# Mutations in a nanobody designed against desulfoferrodoxin

The starting design is a 126-residue nanobody modelled against desulfoferrodoxin from the Terrabacteria group. It rests all three complementarity-determining regions (CDRs) on a target surface made mostly of loops. All structures and binding outcomes here are computed, not measured.

Target sequence: MKFYICNHCGNIIAYVKSSGVPVVCCGEKMQELVPNTTDAAVEKHVPVIQIDGAKVTVTVGSAEHPMIPEHYIQWIALATRQGNQRKELEAGQKPQAEFMLCEGDEVEAAYAYCNLHGLWKAEP

Starting nanobody: QVQLVESGGGLVQAGGSLRLSCAVSGRTFSVYLVGWFRQAPGKEREFVATIVWSEGDTLYADSVKGRFTISRDTAKNMVFLQMNSLKIEDTALYYCAVITPGGNIGGSIPHQYDYWGQGTQVTVSS

Structure prediction before any mutation:
Amino acid sequence: MKFYICNHCGNIIAYVKSSGVPVVCCGEKMQELVPNTTDAAVEKHVPVIQIDGAKVTVTVGSAEHPMIPEHYIQWIALATRQGNQRKELEAGQKPQAEFMLCEGDEVEAAYAYCNLHGLWKAEP
Amino acid sequence: QVQLVESGGGLVQAGGSLRLSCAVSGRTFSVYLVGWFRQAPGKEREFVATIVWSEGDTLYADSVKGRFTISRDTAKNMVFLQMNSLKIEDTALYYCAVITPGGNIGGSIPHQYDYWGQGTQVTVSS
């Protein structure tokens, strides 16, 4: 699963389907958010995946990330064999999201987005 | 409202150092992020660095990482940009800007900064 950002306005997209033609926003090609590349505390940003039956809990990270209005985890995405899910978070919440898997589905990756330090990824 | 005044710009030789200051005044208790941006002639405004006012966490553009340091003094409502190992390509008008409550909060996204200073010129000569 890939995400892209406009560095001018901050729009973030993921393709439902990619044709290979890049999306232009604010006069420039949108830039891929490459996960785990920002120089910041890994222990606060890399998602932690806990699977208990069909319930998947994603927490950010092994040390809890701040959740204040100026610096927080804005959303968590879960990629699975059958699809993907994304949950938005608000400041003041725990940096955590819960997901339910359909029968026969499997977790492939979890993603977290920090408004300051960008995209972070973990695999089970 | 919030007002911003930059100072400390000037002419410096490549390899030299400068320290920029940004005085933040007005309703400063609502400031979330304070950032530095720069604009060279004929180029778009570019992100340099930002700091979370309450926590001191930072983000740097790749082009300045390891050479520039952003810091703040919350008691004096000041933000600083220490610029070391200056290069000719660092020549630009440097702006201080703030994010306040009520909008999107992307530290490196200039459109999301609510208030801007008038800028201070930095010129790096060979």

Numbering is sequential along each chain and follows no antibody scheme. CDR1 lies against target Pro69 and Glu70, CDR2 hydrogen-bonds to target Glu70, His71 and His117, and CDR3 spans target Glu70, Asn115 and the Asn7–Gly10 segment. Each round mutates the best nanobody so far, called the reference.

1. Introducing Leu33→Ile, Glu55→Arg and Gly107→Phe is predicted to lower binding sharply. No reliable complex emerges, so the new contacts are unknown. In the reference, Glu55 hydrogen-bonds to target His71 and Gly107 pairs backbones with target Asn115. Charge reversal at the first site or bulk at the second could be responsible.

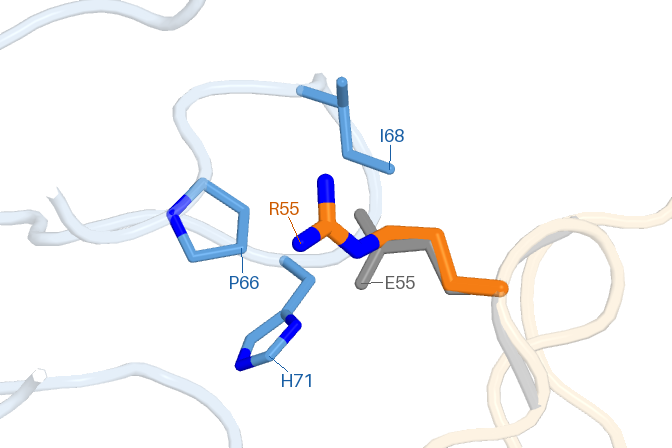
Glu55→Arg overlaid on the reference pose near target Pro66, Ile68 and His71, with the old side chain gray, the new one orange and target residues blue. Only one of the repeated predictions is pictured each time, with dashes for its possible hydrogen bonds; only those that persist from model to model count as bonds in the text.

2. Calculations indicate that Gly107→Leu, Ile109→Met and Pro110→Gln disfavor complex formation. Leu107 lies against target Leu116, His117 and Gly118, Met109 trades target Cys9 for Ile5, and Gln110 finds no lasting partner. Binder positions 105 and 107 lose their backbone hydrogen bonds to target Asn115, which the added packing apparently cannot replace.

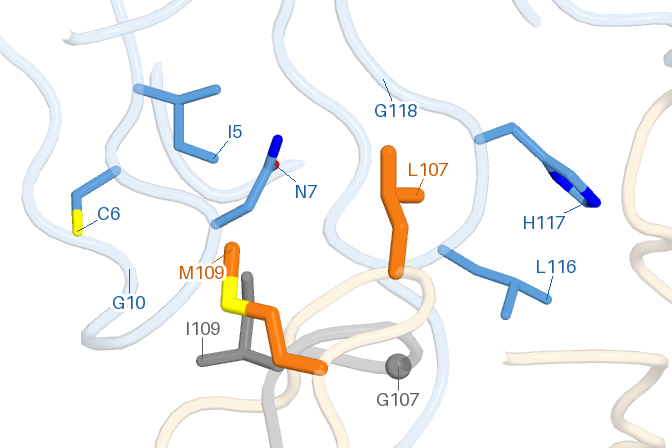
Ile109→Met and Gly107→Leu with target Ile5, Asn7, Gly10 and Leu116–Gly118.

3. If Gln112→Phe is applied, binding is expected to go up. This CDR3 position exchanges a hydrogen bond to the backbone of target Cys9 for packing against Cys9 and Gly10. A flat ring probably suits the surface that these small residues leave accessible. The variant becomes the reference.

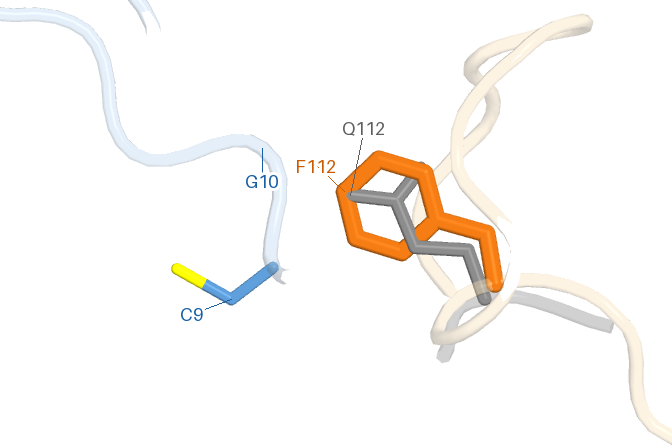
Gln112→Phe beside target Cys9 and Gly10.

4. Introducing Tyr32→Leu, Ile105→Val and His111→Arg is predicted to raise binding. Leu32 keeps contact with target Glu70 but leaves Pro69, and Arg111 lies against target His8 and Cys9. The Val105 backbone gains hydrogen bonds to target Gln74 and Asn115, perhaps reflecting a better-seated CDR3, although no mutation can be credited alone. All three are carried forward.

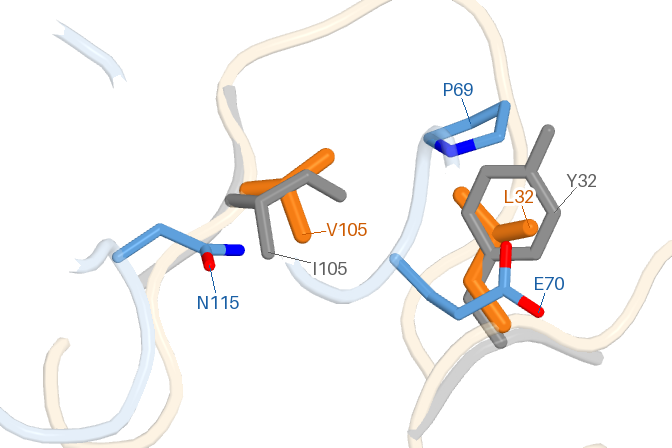
Ile105→Val and Tyr32→Leu with target Pro69, Glu70 and Asn115.

5. Calculations indicate that Val52→Leu, Glu55→Asp and Val105→Leu strongly disfavor complex formation. The variant cannot be placed with confidence. The longer leucines may crowd target Glu70, which both valines touch, while the shorter Asp55 may fail to reach target His71.

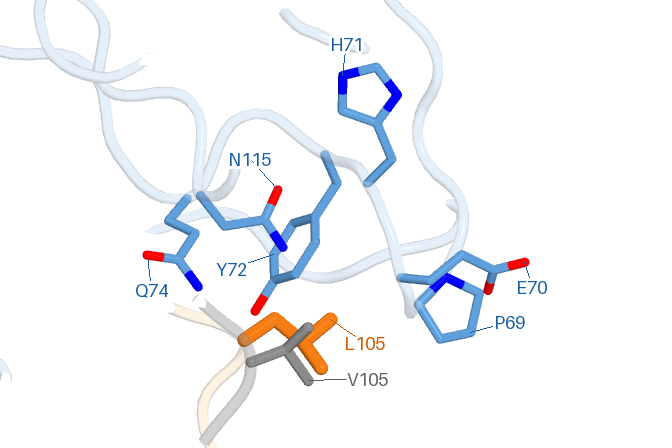
Val105→Leu overlaid on the reference pose near target Pro69–Tyr72, Gln74 and Asn115.

6. With Glu55→Tyr, Gly107→Leu and Pro110→Val, predicted binding goes down steeply. No dependable binding mode is found. Pro110 only grazes target Asn7 in the reference, so disruption of the hydrogen bonds made by binder Glu55 and Gly107 is the likelier cause.

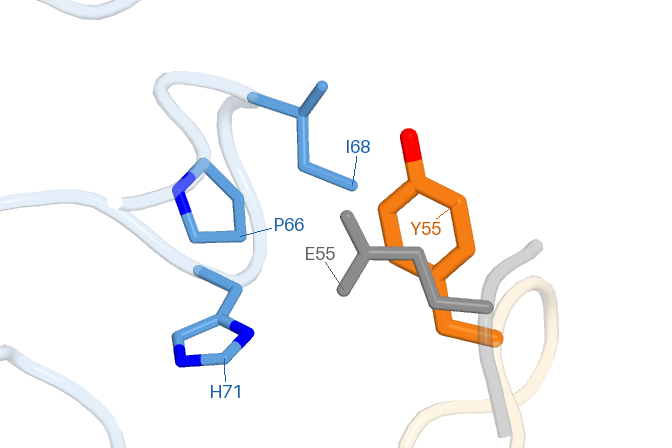
Glu55→Tyr with target Pro66, Ile68 and His71.

7. Introducing Val105→Ile, Gly106→Val and Phe112→Gln is predicted to lower binding greatly. Ile105 and Val106 make only glancing contacts, and binder positions 105 and 107 lose their backbone bonds to target Asn115. Gln112 again bonds to the backbone of target Cys9, giving up the ring packing favored in round 3.

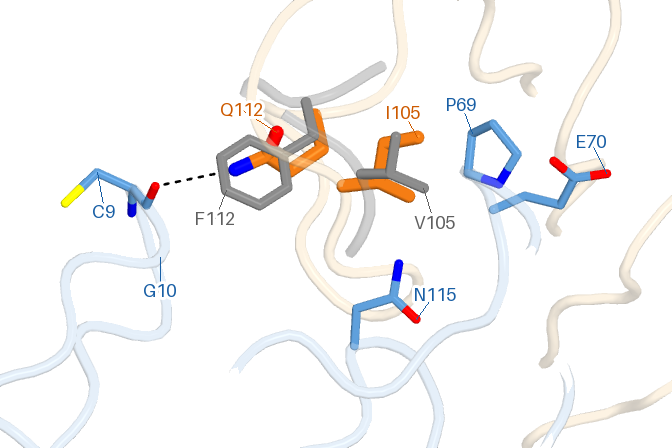
Val105→Ile and Phe112→Gln with target Cys9, Gly10, Glu70 and Asn115.

8. Calculations indicate that Glu55→Met disfavors complex formation. Glutamate packs against target Pro66 and Ile68 and hydrogen-bonds to His71, whereas methionine merely brushes Ile68. Since the side chains are similar in length, the carboxylate is probably what holds this CDR2 residue in place.

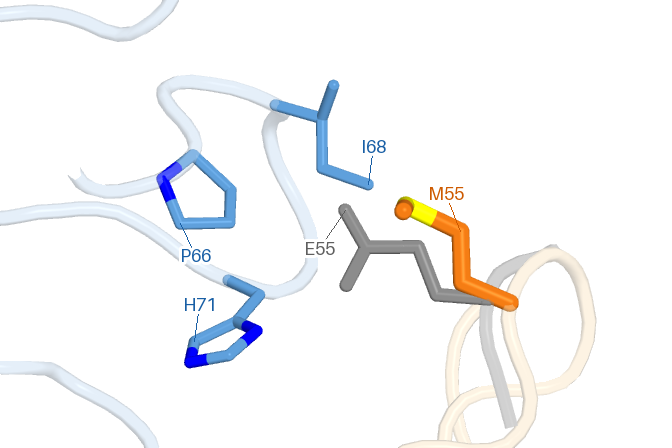
Glu55→Met beside target Pro66, Ile68 and His71.

9. If Leu33→Asp, Gly106→Glu and Gly107→Ser are applied, binding is expected to fall sharply. The modelled complex is too uncertain to interpret. Asp33 would bring a like charge near target Glu70, and replacing both glycines may restrict the CDR3 backbone beside target Asn115.

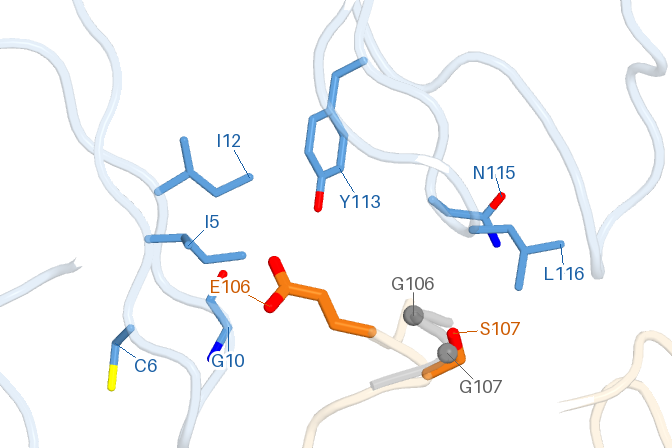
Gly106→Glu and Gly107→Ser overlaid on the reference pose near target Ile5, Gly10, Tyr113 and Asn115.

10. Introducing Val105→Ile, Arg111→Gly and Phe112→Leu lowers predicted binding greatly. Ile105 touches target Glu70 and Asn115 without the backbone bonds of Val105. Gly111 gives up the packing against target His8 and Cys9, while Leu112 still meets Cys9. Thinner coverage of this target loop plausibly contributes.

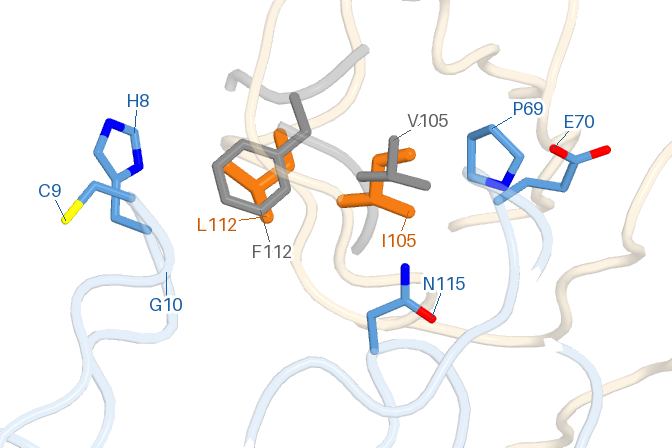
Val105→Ile and Phe112→Leu with target His8–Gly10, Glu70 and Asn115.

11. Calculations indicate that Leu32→Ile strongly disfavors complex formation. Both isomers rest on target Glu70, so the local contact does not explain the result. Elsewhere, binder Val105 loses its backbone bonds to target Gln74 and Asn115, and binder Lys65 leaves target Asp39. Branching nearer the CDR1 backbone may shift how the nanobody sits.

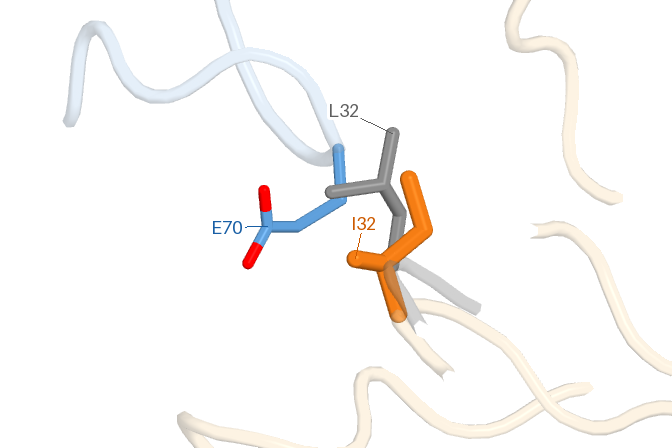
Leu32→Ile beside target Glu70.

12. With Val105→Ile, Pro110→Ala and Phe112→Leu, binding is expected to drop steeply. No convincing complex is obtained. Removing the proline may loosen CDR3 just as the aromatic cover over target Cys9 is lost, but these effects cannot be separated.

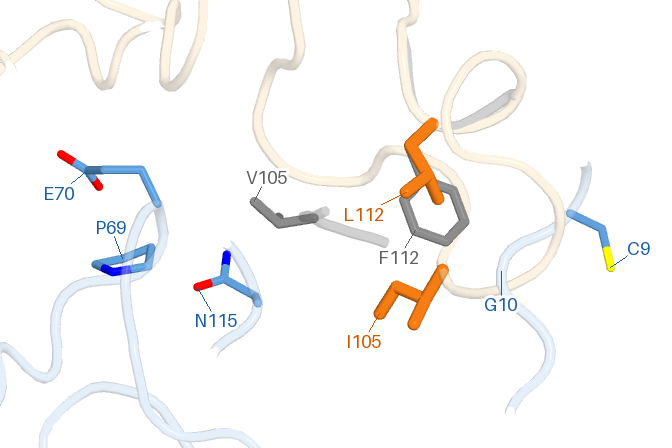
Val105→Ile and Phe112→Leu overlaid on the reference pose near target Cys9, Gly10, Glu70 and Asn115.

13. Introducing Leu33→Ile, Leu59→Phe and Gly106→Arg is predicted to lower binding severely. The nanobody's placement is unresolved. In the reference, Leu59 meets target Leu116 and Gly106 skims target Asn115, and a rigid ring or a long charged chain may fit these respective sites poorly.

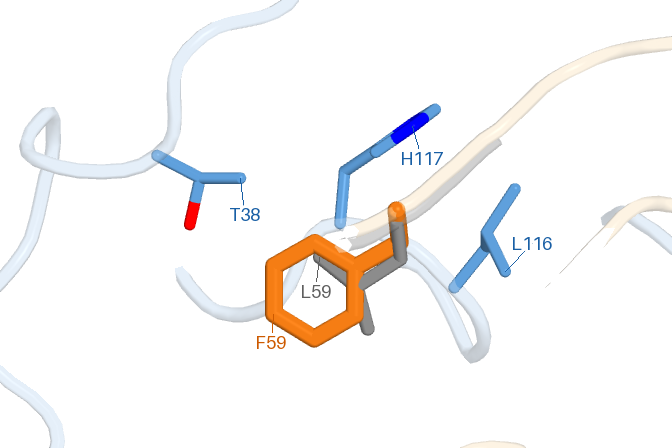
Leu59→Phe overlaid on the reference pose near target Thr38, Leu116 and His117.

14. Calculations indicate that Asp57→Leu, Thr58→Leu and Leu59→Met disfavor complex formation. Met59 preserves contact with target Leu116, but Leu57 only grazes target His71, and position 58 loses its backbone bond to target His117. Polar residues seem to suit this stretch of CDR2 better, as it faces histidines.

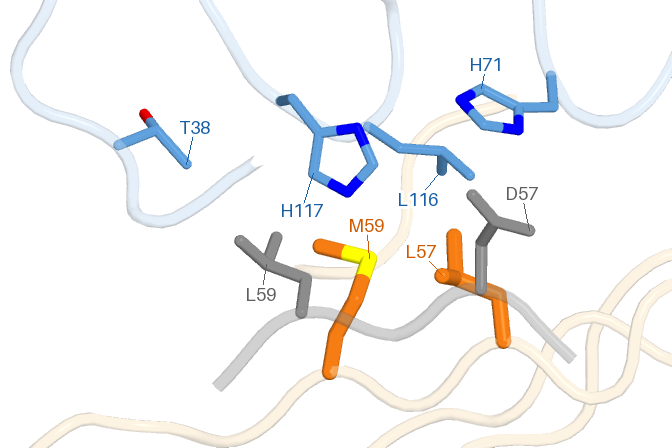
Asp57→Leu and Leu59→Met with target Thr38, His71, Leu116 and His117.

15. If Leu32→Arg, Thr58→Asp and Val105→Leu are applied, predicted binding goes down. Arg32 lies against target Pro69 and Glu70 without forming a salt bridge, and Asp58 keeps the backbone bond to target His117. Leu105 also meets target Pro69 and Glu70, but binder positions 105 and 107 lose their bonds to target Asn115, suggesting that CDR3 is displaced.

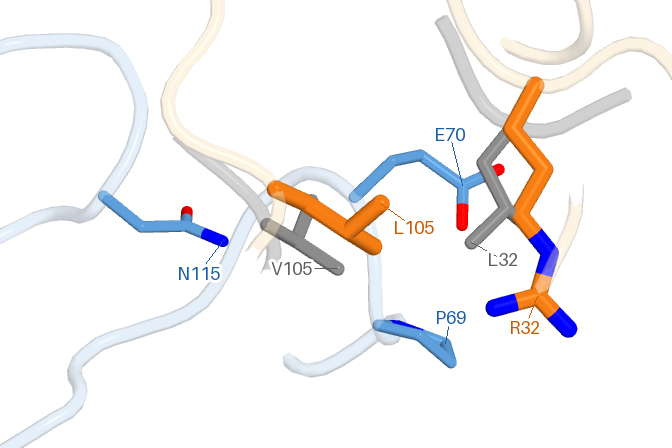
Val105→Leu and Leu32→Arg with target Pro69, Glu70 and Asn115.

16. Introducing Ile99→Arg, Val105→Ile and Gly106→Ile is predicted to raise binding. Ile105 covers target Pro69 and Glu70 while keeping its backbone bond to target Asn115, unlike in rounds 7 and 10. Ile106 takes over target Gly10 from binder Ile109, and Arg99 makes no persistent target contact. Nonpolar packing with the Asn115 bonds preserved may explain the gain, though no mutation is isolated. All three are kept.

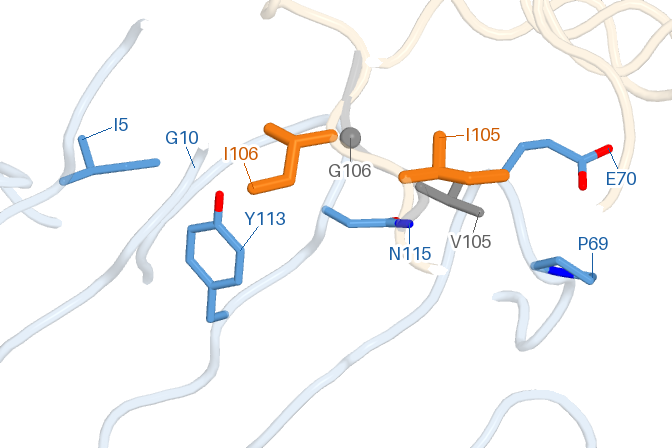
Val105→Ile and Gly106→Ile with target Ile5, Gly10, Pro69, Glu70, Tyr113 and Asn115.

The round 16 variant is the best overall, with a confidently modelled interface and far better predicted binding than the start. It carries Tyr32→Leu, Ile99→Arg, Gly106→Ile, His111→Arg and Gln112→Phe, with position 105 back at isoleucine.

Final nanobody: QVQLVESGGGLVQAGGSLRLSCAVSGRTFSVLLVGWFRQAPGKEREFVATIVWSEGDTLYADSVKGRFTISRDTAKNMVFLQMNSLKIEDTALYYCAVRTPGGNIIGSIPRFYDYWGQGTQVTVSS

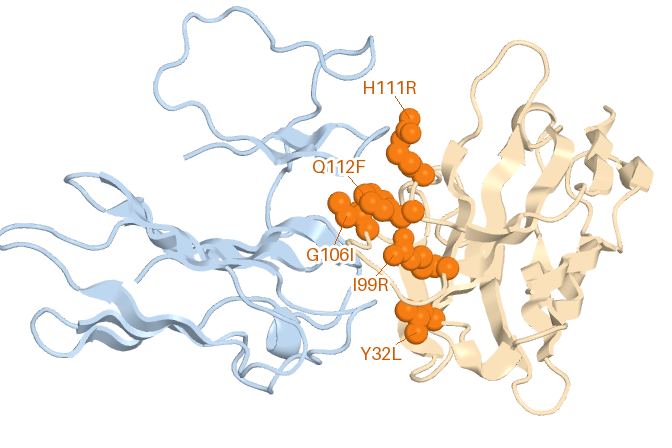
The final complex, with the target pale blue, the binder pale orange and side chains that differ from the start as orange spheres.

The predictions favor a binder whose CDR3 backbone hydrogen-bonds to target Asn115, with glycine at 107 and, depending on the surrounding sequence, valine or isoleucine at 105. They also favor covering target His8–Gly10, most clearly with aromatic Phe112, and with Ile106 and Arg111 supported only in combinations. In CDR2, they favor glutamate at 55 for target His71, polar residues at 57 and 58, and leucine at 59 against target Leu116. In CDR1, position 32 prefers leucine to isoleucine beside target Glu70.

The clearest substitutions to avoid in the binder are Ile32 and Met55, each unfavorable alone. On the weaker evidence of combined mutations, the predictions also discourage other replacements of Glu55, a side chain at 107, leucine at 105 and removal of the ring at 112.